Reshaping a helical minibinder against a bacterial HPt domain

The surface covered by the binder was a largely hydrophobic patch on a bacterial HPt domain-containing protein. It was formed by neighbouring helices and a short loop, with acidic and polar side chains around its edges. The binder, a minibinder of 90 residues, laid its third helix across it.

Target sequence: MDFQALADNLGFDLEEFKELVELFVDTGTADLNSVFSAIEEKDADKATKAVHSLKGASGNLGFMEVHQIAKKMEIDARNNRLEEISEPAKLIREKLKAISDQLNG

Starting binder sequence: SLAEEFDELQEKFDEVYDEAKKDFTDELVDELKELNSKLEKVFAEYEKEIDDDDELDEEEKERQKKKLNRPKVIRAFRFKQVEQEAEKRQ

The predicted pose of the binder on its target:
């Protein structure tokens, strides 16, 4: 993933973009924790809110793989299909870790 | 002017946010929520002012709105953090 290219496309300098990426990883991880908690509690509304927030944030920075996964997850959560969102949530967790590793490397 | 009001509110939000990063107290969270609400209203009014300006062509209107979008995105991420910190306090 090319942070410089993403920053350029969105009109941010690289330092600003990296600060936003740090916030994205931190707040996105909290969203995922809420998703897993919502699955355990069988709370579709909580899951929907957390996924919606993650979808918006990923779209704002151009992390489109995360965005598309979250978009489908939101549909499933709204329809109370919580069994369908556990594996996509784990996939997003892996992608956030890769983004975080690139931020530090 | 709307531009001056926007700049003043944005500067205040950034100052309070920098303090809140040290400790997200209820008082600082509440202040950030109020400032964010004011900024959203002023941003909408400013964007409309640009759209309604007959002296700007469509390319220049888009250029000016793009300049406003950058601080809006930065604030959105910072405010998301604020909301998450508020939830921890219940």
């Amino acid at each position: 993933m090319d942070f410089q290219a993403l920053a350029d496309n969105l009109g941010f300098d690289l330092e600003e973009f990296k600060e936003l990426v740090e916030l994205f990883v931190d707040t996105g991880t909290a969203d995922l924790n809420s998703v897993f908690s919502a699955i355990e509690e069988k709370d579709a509304d909580k899951a929907t809110k957390a996924v919606h927030s993650l979808k918006g944030a990923s779209g704002n920075l151009g992390f489109m793989e995360v965005h598309q996964i979250a978009k489908k997850m939101e549909i499933d959560a709204r329809n109370n299909r919580l069994e369908e969102i556990s594996e996509p949530a784990k996939l997003i967790r892996e992608k956030l870790k890769a983004i975080s590793d690139q931020l530090n490397g | 002017s709307l531009a001056e009001e926007f700049d003043e509110l944005q500067e205040k939000f950034d100052e309070v946010y920098d303090e809140a990063k040290k400790d997200f107290t209820d008082e600082l969270v509440d202040e950030l929520k109020e400032l964010n609400s004011k900024l959203e209203k002023v941003f909408a009014e400013y964007e409309k002012e640009i759209d309604d300006d007959d002296e700007l062509d469509e390319e220049e209107k888009e250029r000016q709105k793009k300049k406003l979008n950058r601080p809006k995105v930065i604030r959105a991420f910072r405010f998301k953090q604020v909301e998450q910190e508020a939830e921890k306090r219940q």

All structures and changes in binding described here were predicted computationally, and none was confirmed by measurement.

At the start, the binder's Arg70, Val73 and Ile74 gathered around Phe12 in the target's loop. Binder Phe77 sat in the middle of the patch, and Lys80, Gln81 and Gln84 continued along the same helix. Each variant was built on the best design so far, the incumbent, and compared with it. Mutations always refer to the binder.

The first variant combined F77W and K80D. Phe77 had rested against the target's Leu20, Leu23, Phe24, Ala57, Asn60 and Leu61, while Lys80 had touched Thr27, formed a salt bridge with Asp31 and hydrogen bonded to Ser53. Swapping in the pair was predicted to leave a much weaker binder, and it was discarded. No reliable bound arrangement emerged. Tryptophan may have been too bulky, and aspartate would have brought a negative charge toward Asp31; either could have been responsible.

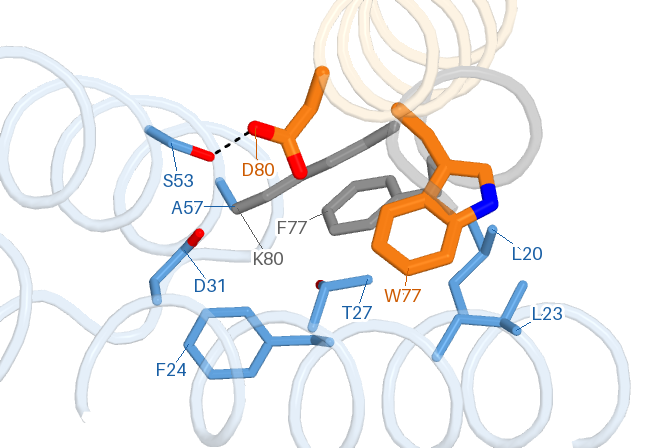
F77W and K80D near target Leu20, Leu23, Phe24, Thr27, Asp31, Ser53 and Ala57, with old side chains in gray, new ones in orange and target residues in blue. In every panel, a dashed line is a polar contact in that particular model; some don't hold up in repeat predictions, and the text doesn't count them.

Next came D18R and Q81Y. Asp18, in the binder's first helix, had no lasting target contact, and Gln81 touched only the target's Leu23. In terms of predicted binding, this was an improvement, and it became the incumbent. Tyr81 kept Leu23 and also reached Asp26, while Arg18 made no regular contact. Binder Arg78 gained a salt bridge with target Glu19, although binder Glu85 came close to the like-charged Asp26. The broad tyrosine ring plausibly covered the edge of the patch better, but a contribution from the charge change at 18 could not be excluded.

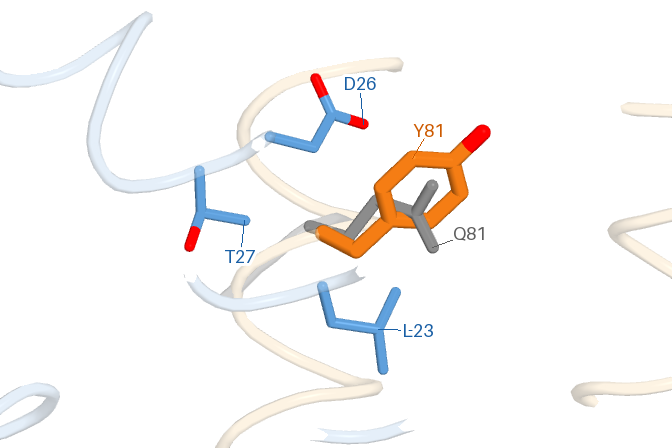
Q81Y beside target Leu23, Asp26 and Thr27.

R70E and I74V followed. Arg70 had lain against the target's Phe12 and paired with Glu16, and Ile74 had touched Phe12 and Leu20. Relative to the incumbent, computed binding deteriorated, so neither was kept. Val74 retained the contacts of isoleucine. Glu70 touched Gly11 and Phe12 but lost the salt bridge, and binder Val73 lost target Asn60. Reversing the charge near Glu16 seemed the likelier cause.

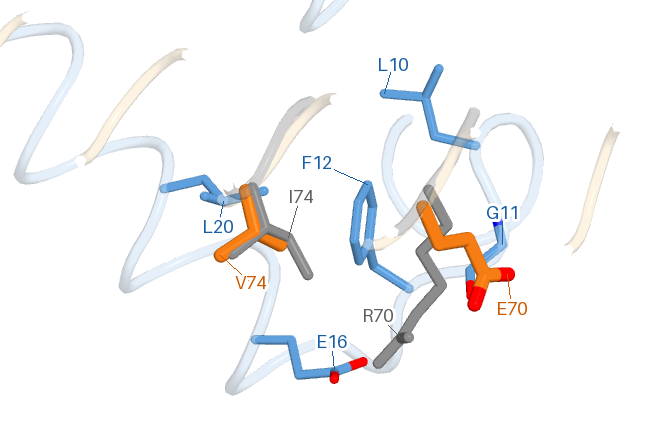
R70E and I74V with target Leu10, Gly11, Phe12, Glu16 and Leu20.

Another variant paired Y17W with K80M. Tyr17, in the first helix, only grazed the target's Leu23, whereas Lys80 engaged Thr27, Asp31 and Ser53. With these swapped in, the design ended up a far weaker binder in the prediction and was dropped. It could not be placed on the target with confidence. Methionine resembles lysine in length but lacks its charged amino group, so the loss of polar bonds was a reasonable suspect, though the larger ring at 17 may also have interfered.

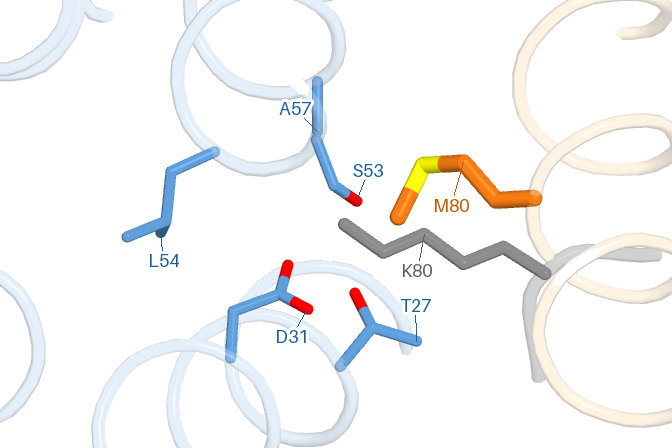
K80M near target Thr27, Asp31, Ser53, Leu54 and Ala57.

V73I and I74T changed adjacent residues of the third helix. Val73 had touched the target's Phe12 and Asn60, and Ile74 had touched Phe12 and Leu20. The swap was expected to leave a stronger binder, and both mutations were carried forward. Ile73 kept the same partners, while Thr74 kept only Leu20. Binder Arg70 gained a hydrogen bond to the backbone of target Gly11, and Tyr81 reached Thr27. The extra carbon at 73 may have filled the space beside Phe12 more snugly, though neither mutation was tested alone.

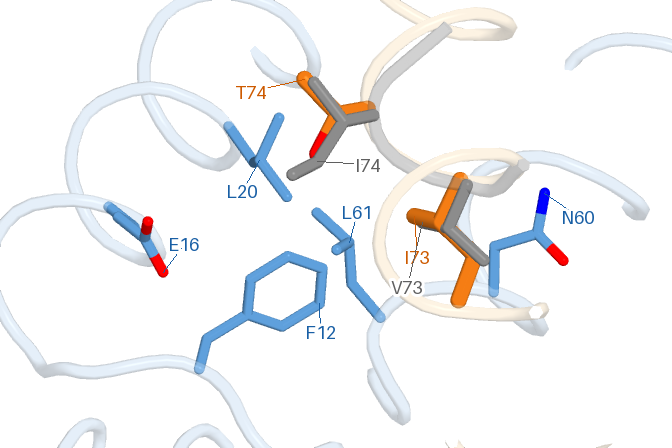
V73I and I74T with target Phe12, Glu16, Leu20, Asn60 and Leu61.

Two conservative mutations, R78K and Y81F, came next. Arg78 had formed a salt bridge with the target's Glu19, and Tyr81 had covered Leu23, Asp26 and Thr27. For modelled binding, this was a step backward, and the incumbent stayed. Lys78 lost the bridge and merely brushed Leu23, while Phe81 no longer reached Asp26. Binder Gln84 gained target Ala30, and Glu85 was no longer close to Asp26, but these changes did not compensate. The reach of arginine, the hydroxyl of tyrosine, or both probably mattered at this acidic edge.

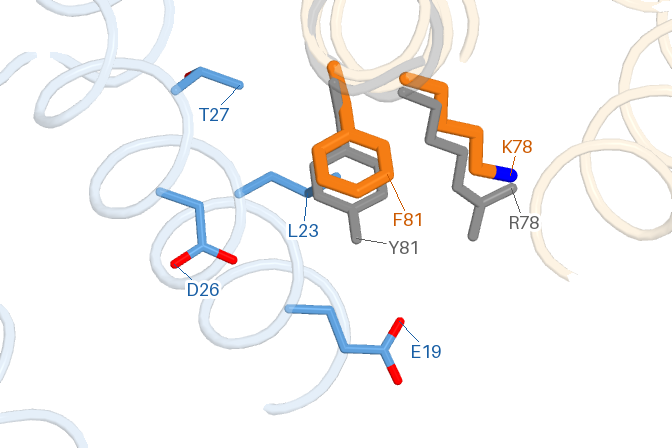
R78K and Y81F beside target Glu19, Leu23, Asp26 and Thr27.

R70Q and I73S were then tried together. Arg70 had contacted the target's Gly11 and Phe12 and paired with Glu16, while Ile73 lay against Phe12 and Asn60. Predicted binding deteriorated sharply, and the variant was set aside. Gln70 preserved the loop contacts, including the hydrogen bond to Gly11, but not the salt bridge. Ser73 hardly reached Phe12. Losing a charge pair and hydrophobic cover at the same end of the interface likely explained the size of the drop.

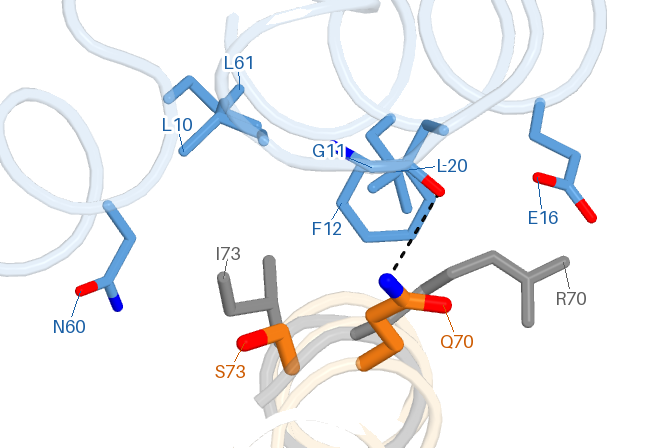
R70Q and I73S among target Leu10, Gly11, Phe12, Glu16, Leu20, Asn60 and Leu61.

The next pair was K21R and F77M. Lys21, in the first helix, had no persistent target contact, and Phe77 now touched the target's Leu23, Phe24, Ala57, Asn60 and Leu61. With both in place, the design came out a stronger binder by computation and became the incumbent. Met77 gave up Asn60 and picked up Leu20, which binder Thr74 ceased to touch. Glu85 no longer sat near target Asp26, and Arg21 just grazed Leu23. Flexible methionine may have fitted the hydrophobic centre better than a rigid ring, although its effect was not separated from that of Arg21.

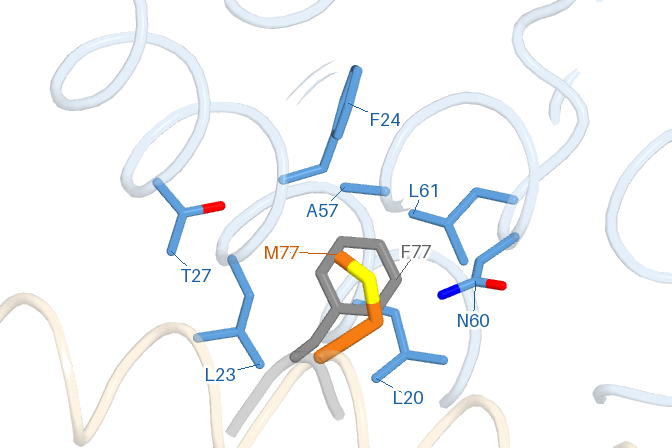
F77M among target Leu20, Leu23, Phe24, Thr27, Ala57, Asn60 and Leu61.

P71G was combined with M77I. Pro71, in the third helix, made no regular target contact, while Met77 touched the target's Leu20, Leu23, Phe24, Ala57 and Leu61. The swap was predicted to leave a roughly equal binder, so the incumbent remained. Ile77 kept all those partners except Phe24, and Gly71 stayed off the target. Binder Lys66 gained contacts with target Asn9 and Leu10, while Arg70 touched Gly11 but lost its bridge to Glu16. Gains and losses near the loop may have cancelled.

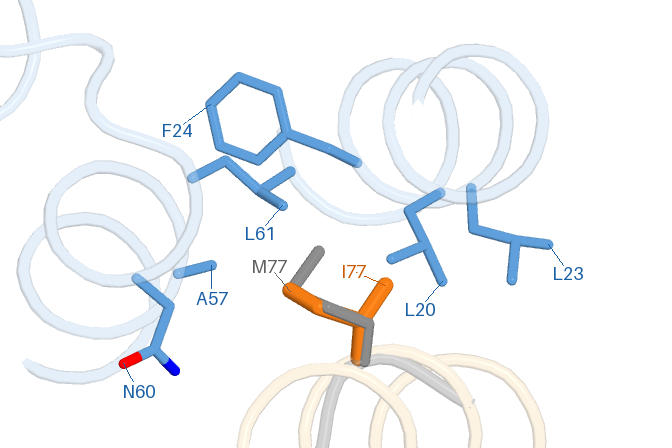
M77I among target Leu20, Leu23, Phe24, Ala57, Asn60 and Leu61.

M77I appeared again with Y46R. Tyr46, in the second helix, did not engage the target, and Met77 occupied the hydrophobic centre. In terms of expected binding, this was neither a clear gain nor a clear loss, and it was not adopted. Arg46 found no partner, Ile77 again missed target Phe24, and binder Tyr81 lost Asp26. Isoleucine apparently supplied enough hydrophobic surface to stand in for methionine.

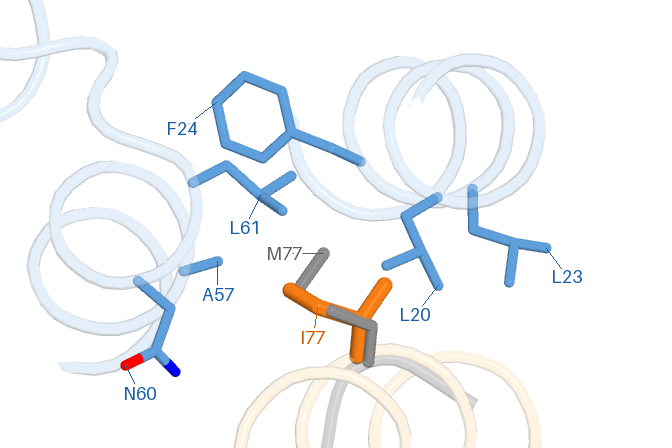
M77I with target Leu20, Leu23, Phe24, Ala57, Asn60 and Leu61.

D52E and D54F altered the binder's second helix and the loop after it, where neither aspartate had a lasting target contact. Computed binding persisted essentially unchanged, as did the incumbent. The new residues also stayed off the target, suggesting that an added aromatic ring offered little with nothing to rest against.

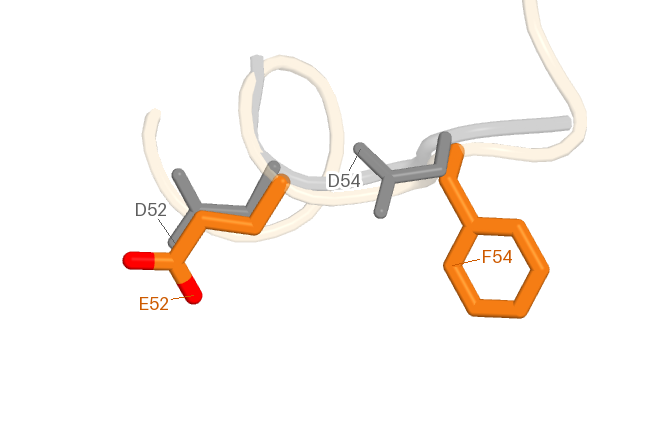
D52E and D54F, with no target residue close enough to be drawn.

A44P and E45A replaced second-helix residues that likewise made no regular target contact. With them swapped in, the design was predicted to bind much like the incumbent, which was retained. Neither new residue engaged the target, though binder Tyr81 lost Asp26. Proline usually strains a helix, so this result should not be read as evidence that the fold was unharmed.

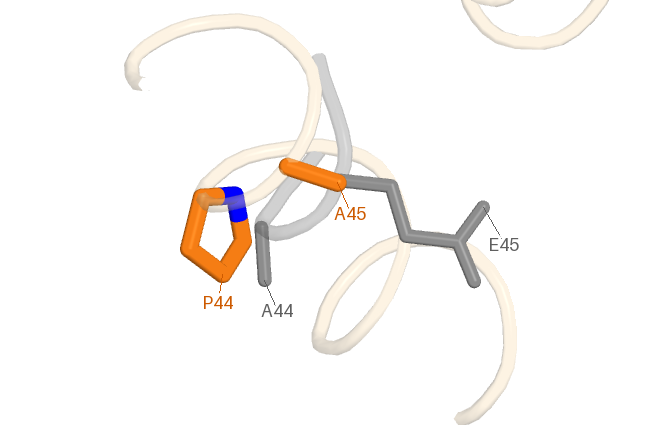
A44P and E45A, with no target residue near enough to appear.

L56D was then paired with M77I. Leu56 lay in a binder loop without a target partner, and Met77 filled the middle of the patch. The swap left an about equally good binder in the model and was not carried forward. Asp56 made no stable contact, and Ile77 once more kept everything but target Phe24. Similar outcomes with three different companions suggested that M77I itself was close to neutral.

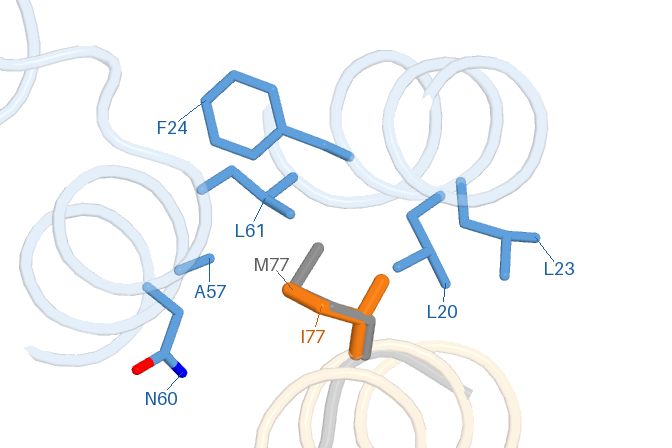
M77I facing target Leu20, Leu23, Phe24, Ala57, Asn60 and Leu61.

R70A and Q84R changed opposite ends of the interface. Arg70 had touched the target's Phe12 and paired with Glu16, while Gln84 lay against Thr27 and hydrogen bonded to its backbone and to Asp31. For predicted binding, this was a large step backward, and it was rejected. Ala70 kept only Phe12. Arg84 touched Thr27, Ala30 and Asp31 and formed a salt bridge with Asp31, but lost the backbone hydrogen bond. The new charge pair evidently did not offset the losses, whichever end mattered more.

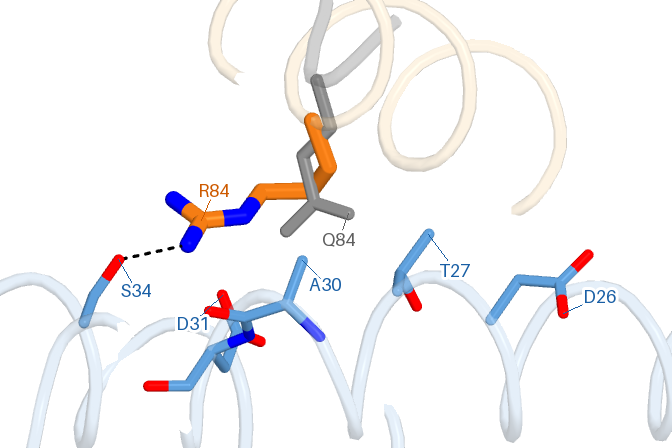
Q84R beside target Asp26, Thr27, Ala30, Asp31 and Ser34.

R70H and Q84N addressed the same residues, Arg70 at the target's Phe12 and Glu16, and Gln84 at Thr27 and Asp31. Modelled binding deteriorated, and the incumbent stood. His70 kept Phe12 and made a hydrogen bond to Glu16 in place of the salt bridge. Asn84 touched Thr27 but lost the hydrogen bonds, probably because it was too short. Binder Met77 also lost target Leu23, Lys80 lost its bond to the Ser53 backbone, and Glu85 again approached Asp26, hinting at a poorer fit along the helix.

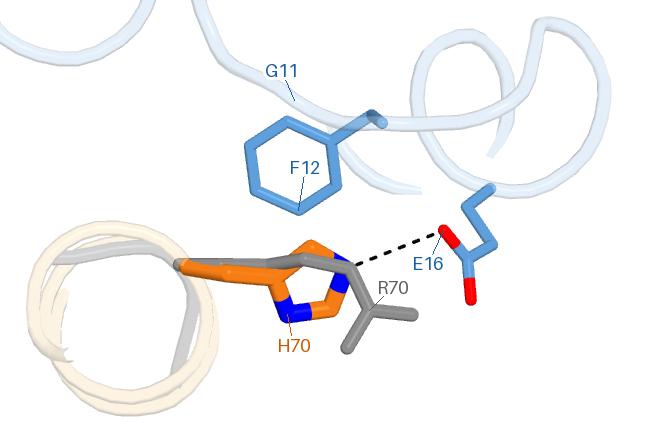
R70H near target Gly11, Phe12 and Glu16.

R70F and I73A replaced the residues flanking the target's Phe12, of which Arg70 also paired with Glu16 and Ile73 also touched Asn60. The design ended up a far weaker binder in the prediction and was not kept. No dependable complex was obtained, so the cause could only be inferred: phenylalanine cannot form a salt bridge, and alanine offers little cover for an aromatic ring.

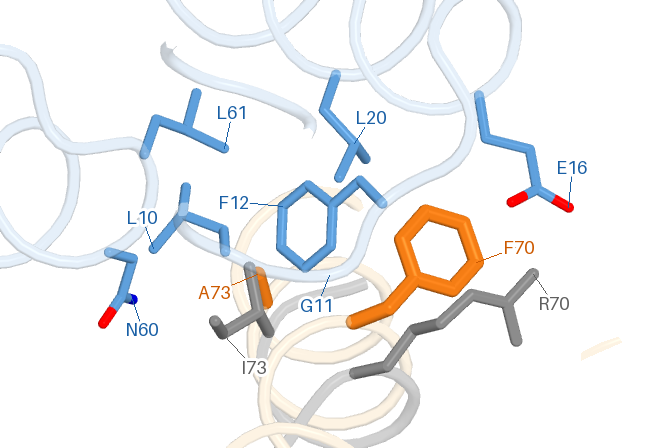
R70F and I73A with target Leu10, Gly11, Phe12, Glu16, Leu20, Asn60 and Leu61.

M77I was also combined with K80S. Met77 sat in the hydrophobic centre, and Lys80 engaged the target's Thr27, Asp31 and Ser53. Swapping in both was predicted to leave a much weaker binder, so the incumbent held. Ile77 made its familiar contacts and binder Gln84 gained Ala30, but Ser80 lost the salt bridge and hydrogen bonds and only skimmed Thr27. Since M77I had appeared neutral elsewhere, the loss of lysine was very likely responsible.

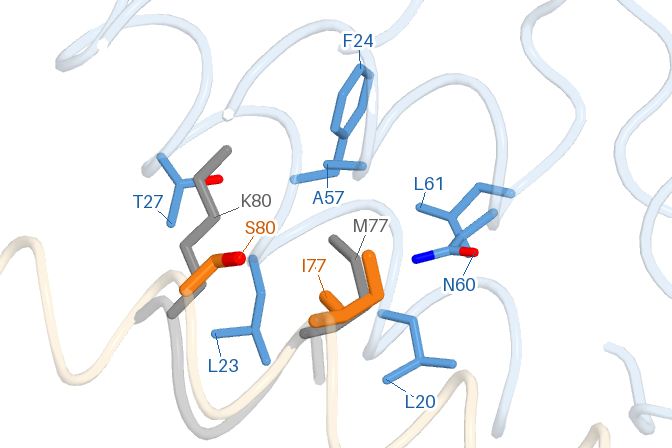
M77I and K80S near target Leu20, Leu23, Phe24, Thr27, Ala57, Asn60 and Leu61.

The best design overall carried D18R, K21R, V73I, I74T, F77M and Q81Y. It was predicted to bind far better than the starting design, with a confidently modelled interface.

Final binder sequence: SLAEEFDELQEKFDEVYREARKDFTDELVDELKELNSKLEKVFAEYEKEIDDDDELDEEEKERQKKKLNRPKITRAMRFKYVEQEAEKRQ

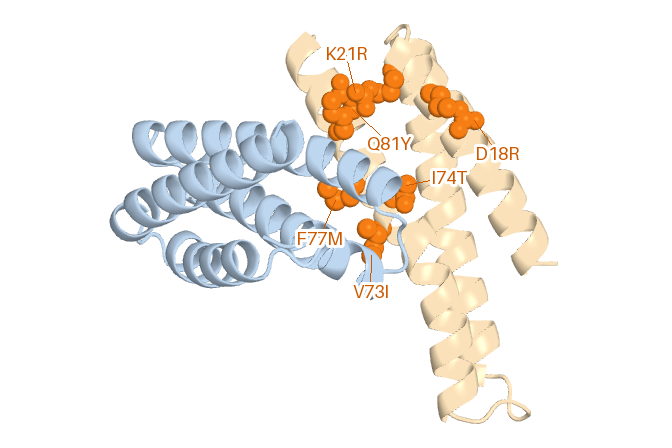
The final complex, with the target in pale blue, the binder in pale orange and side chains that differ from the start as orange spheres.

For this target, the predictions favored a helix with a hydrophobic middle and long polar side chains toward its ends, with binder positions 70, 73, 77, 80, 81 and 84 carrying the interface. Position 77 suited methionine or isoleucine against the target's Leu20, Leu23, Ala57 and Leu61, and position 73 suited isoleucine beside Phe12. Lysine at 80, linking target Asp31 and Ser53, had the clearest support. Arginine was preferred at 70, near Phe12 and Glu16, although it was never replaced alone. Tyrosine at 81 covered Leu23, Asp26 and Thr27, glutamine at 84 supplied hydrogen bonds to Thr27 and Asp31, and arginine at 78, which could reach Glu19, appeared worth keeping.

The predictions argued against removing or reversing the positive charges at 70 and 80, against serine or alanine at 73 and, less clearly, against tryptophan at 77 or replacing glutamine at 84. Mutations confined to positions away from the target brought no expected gain.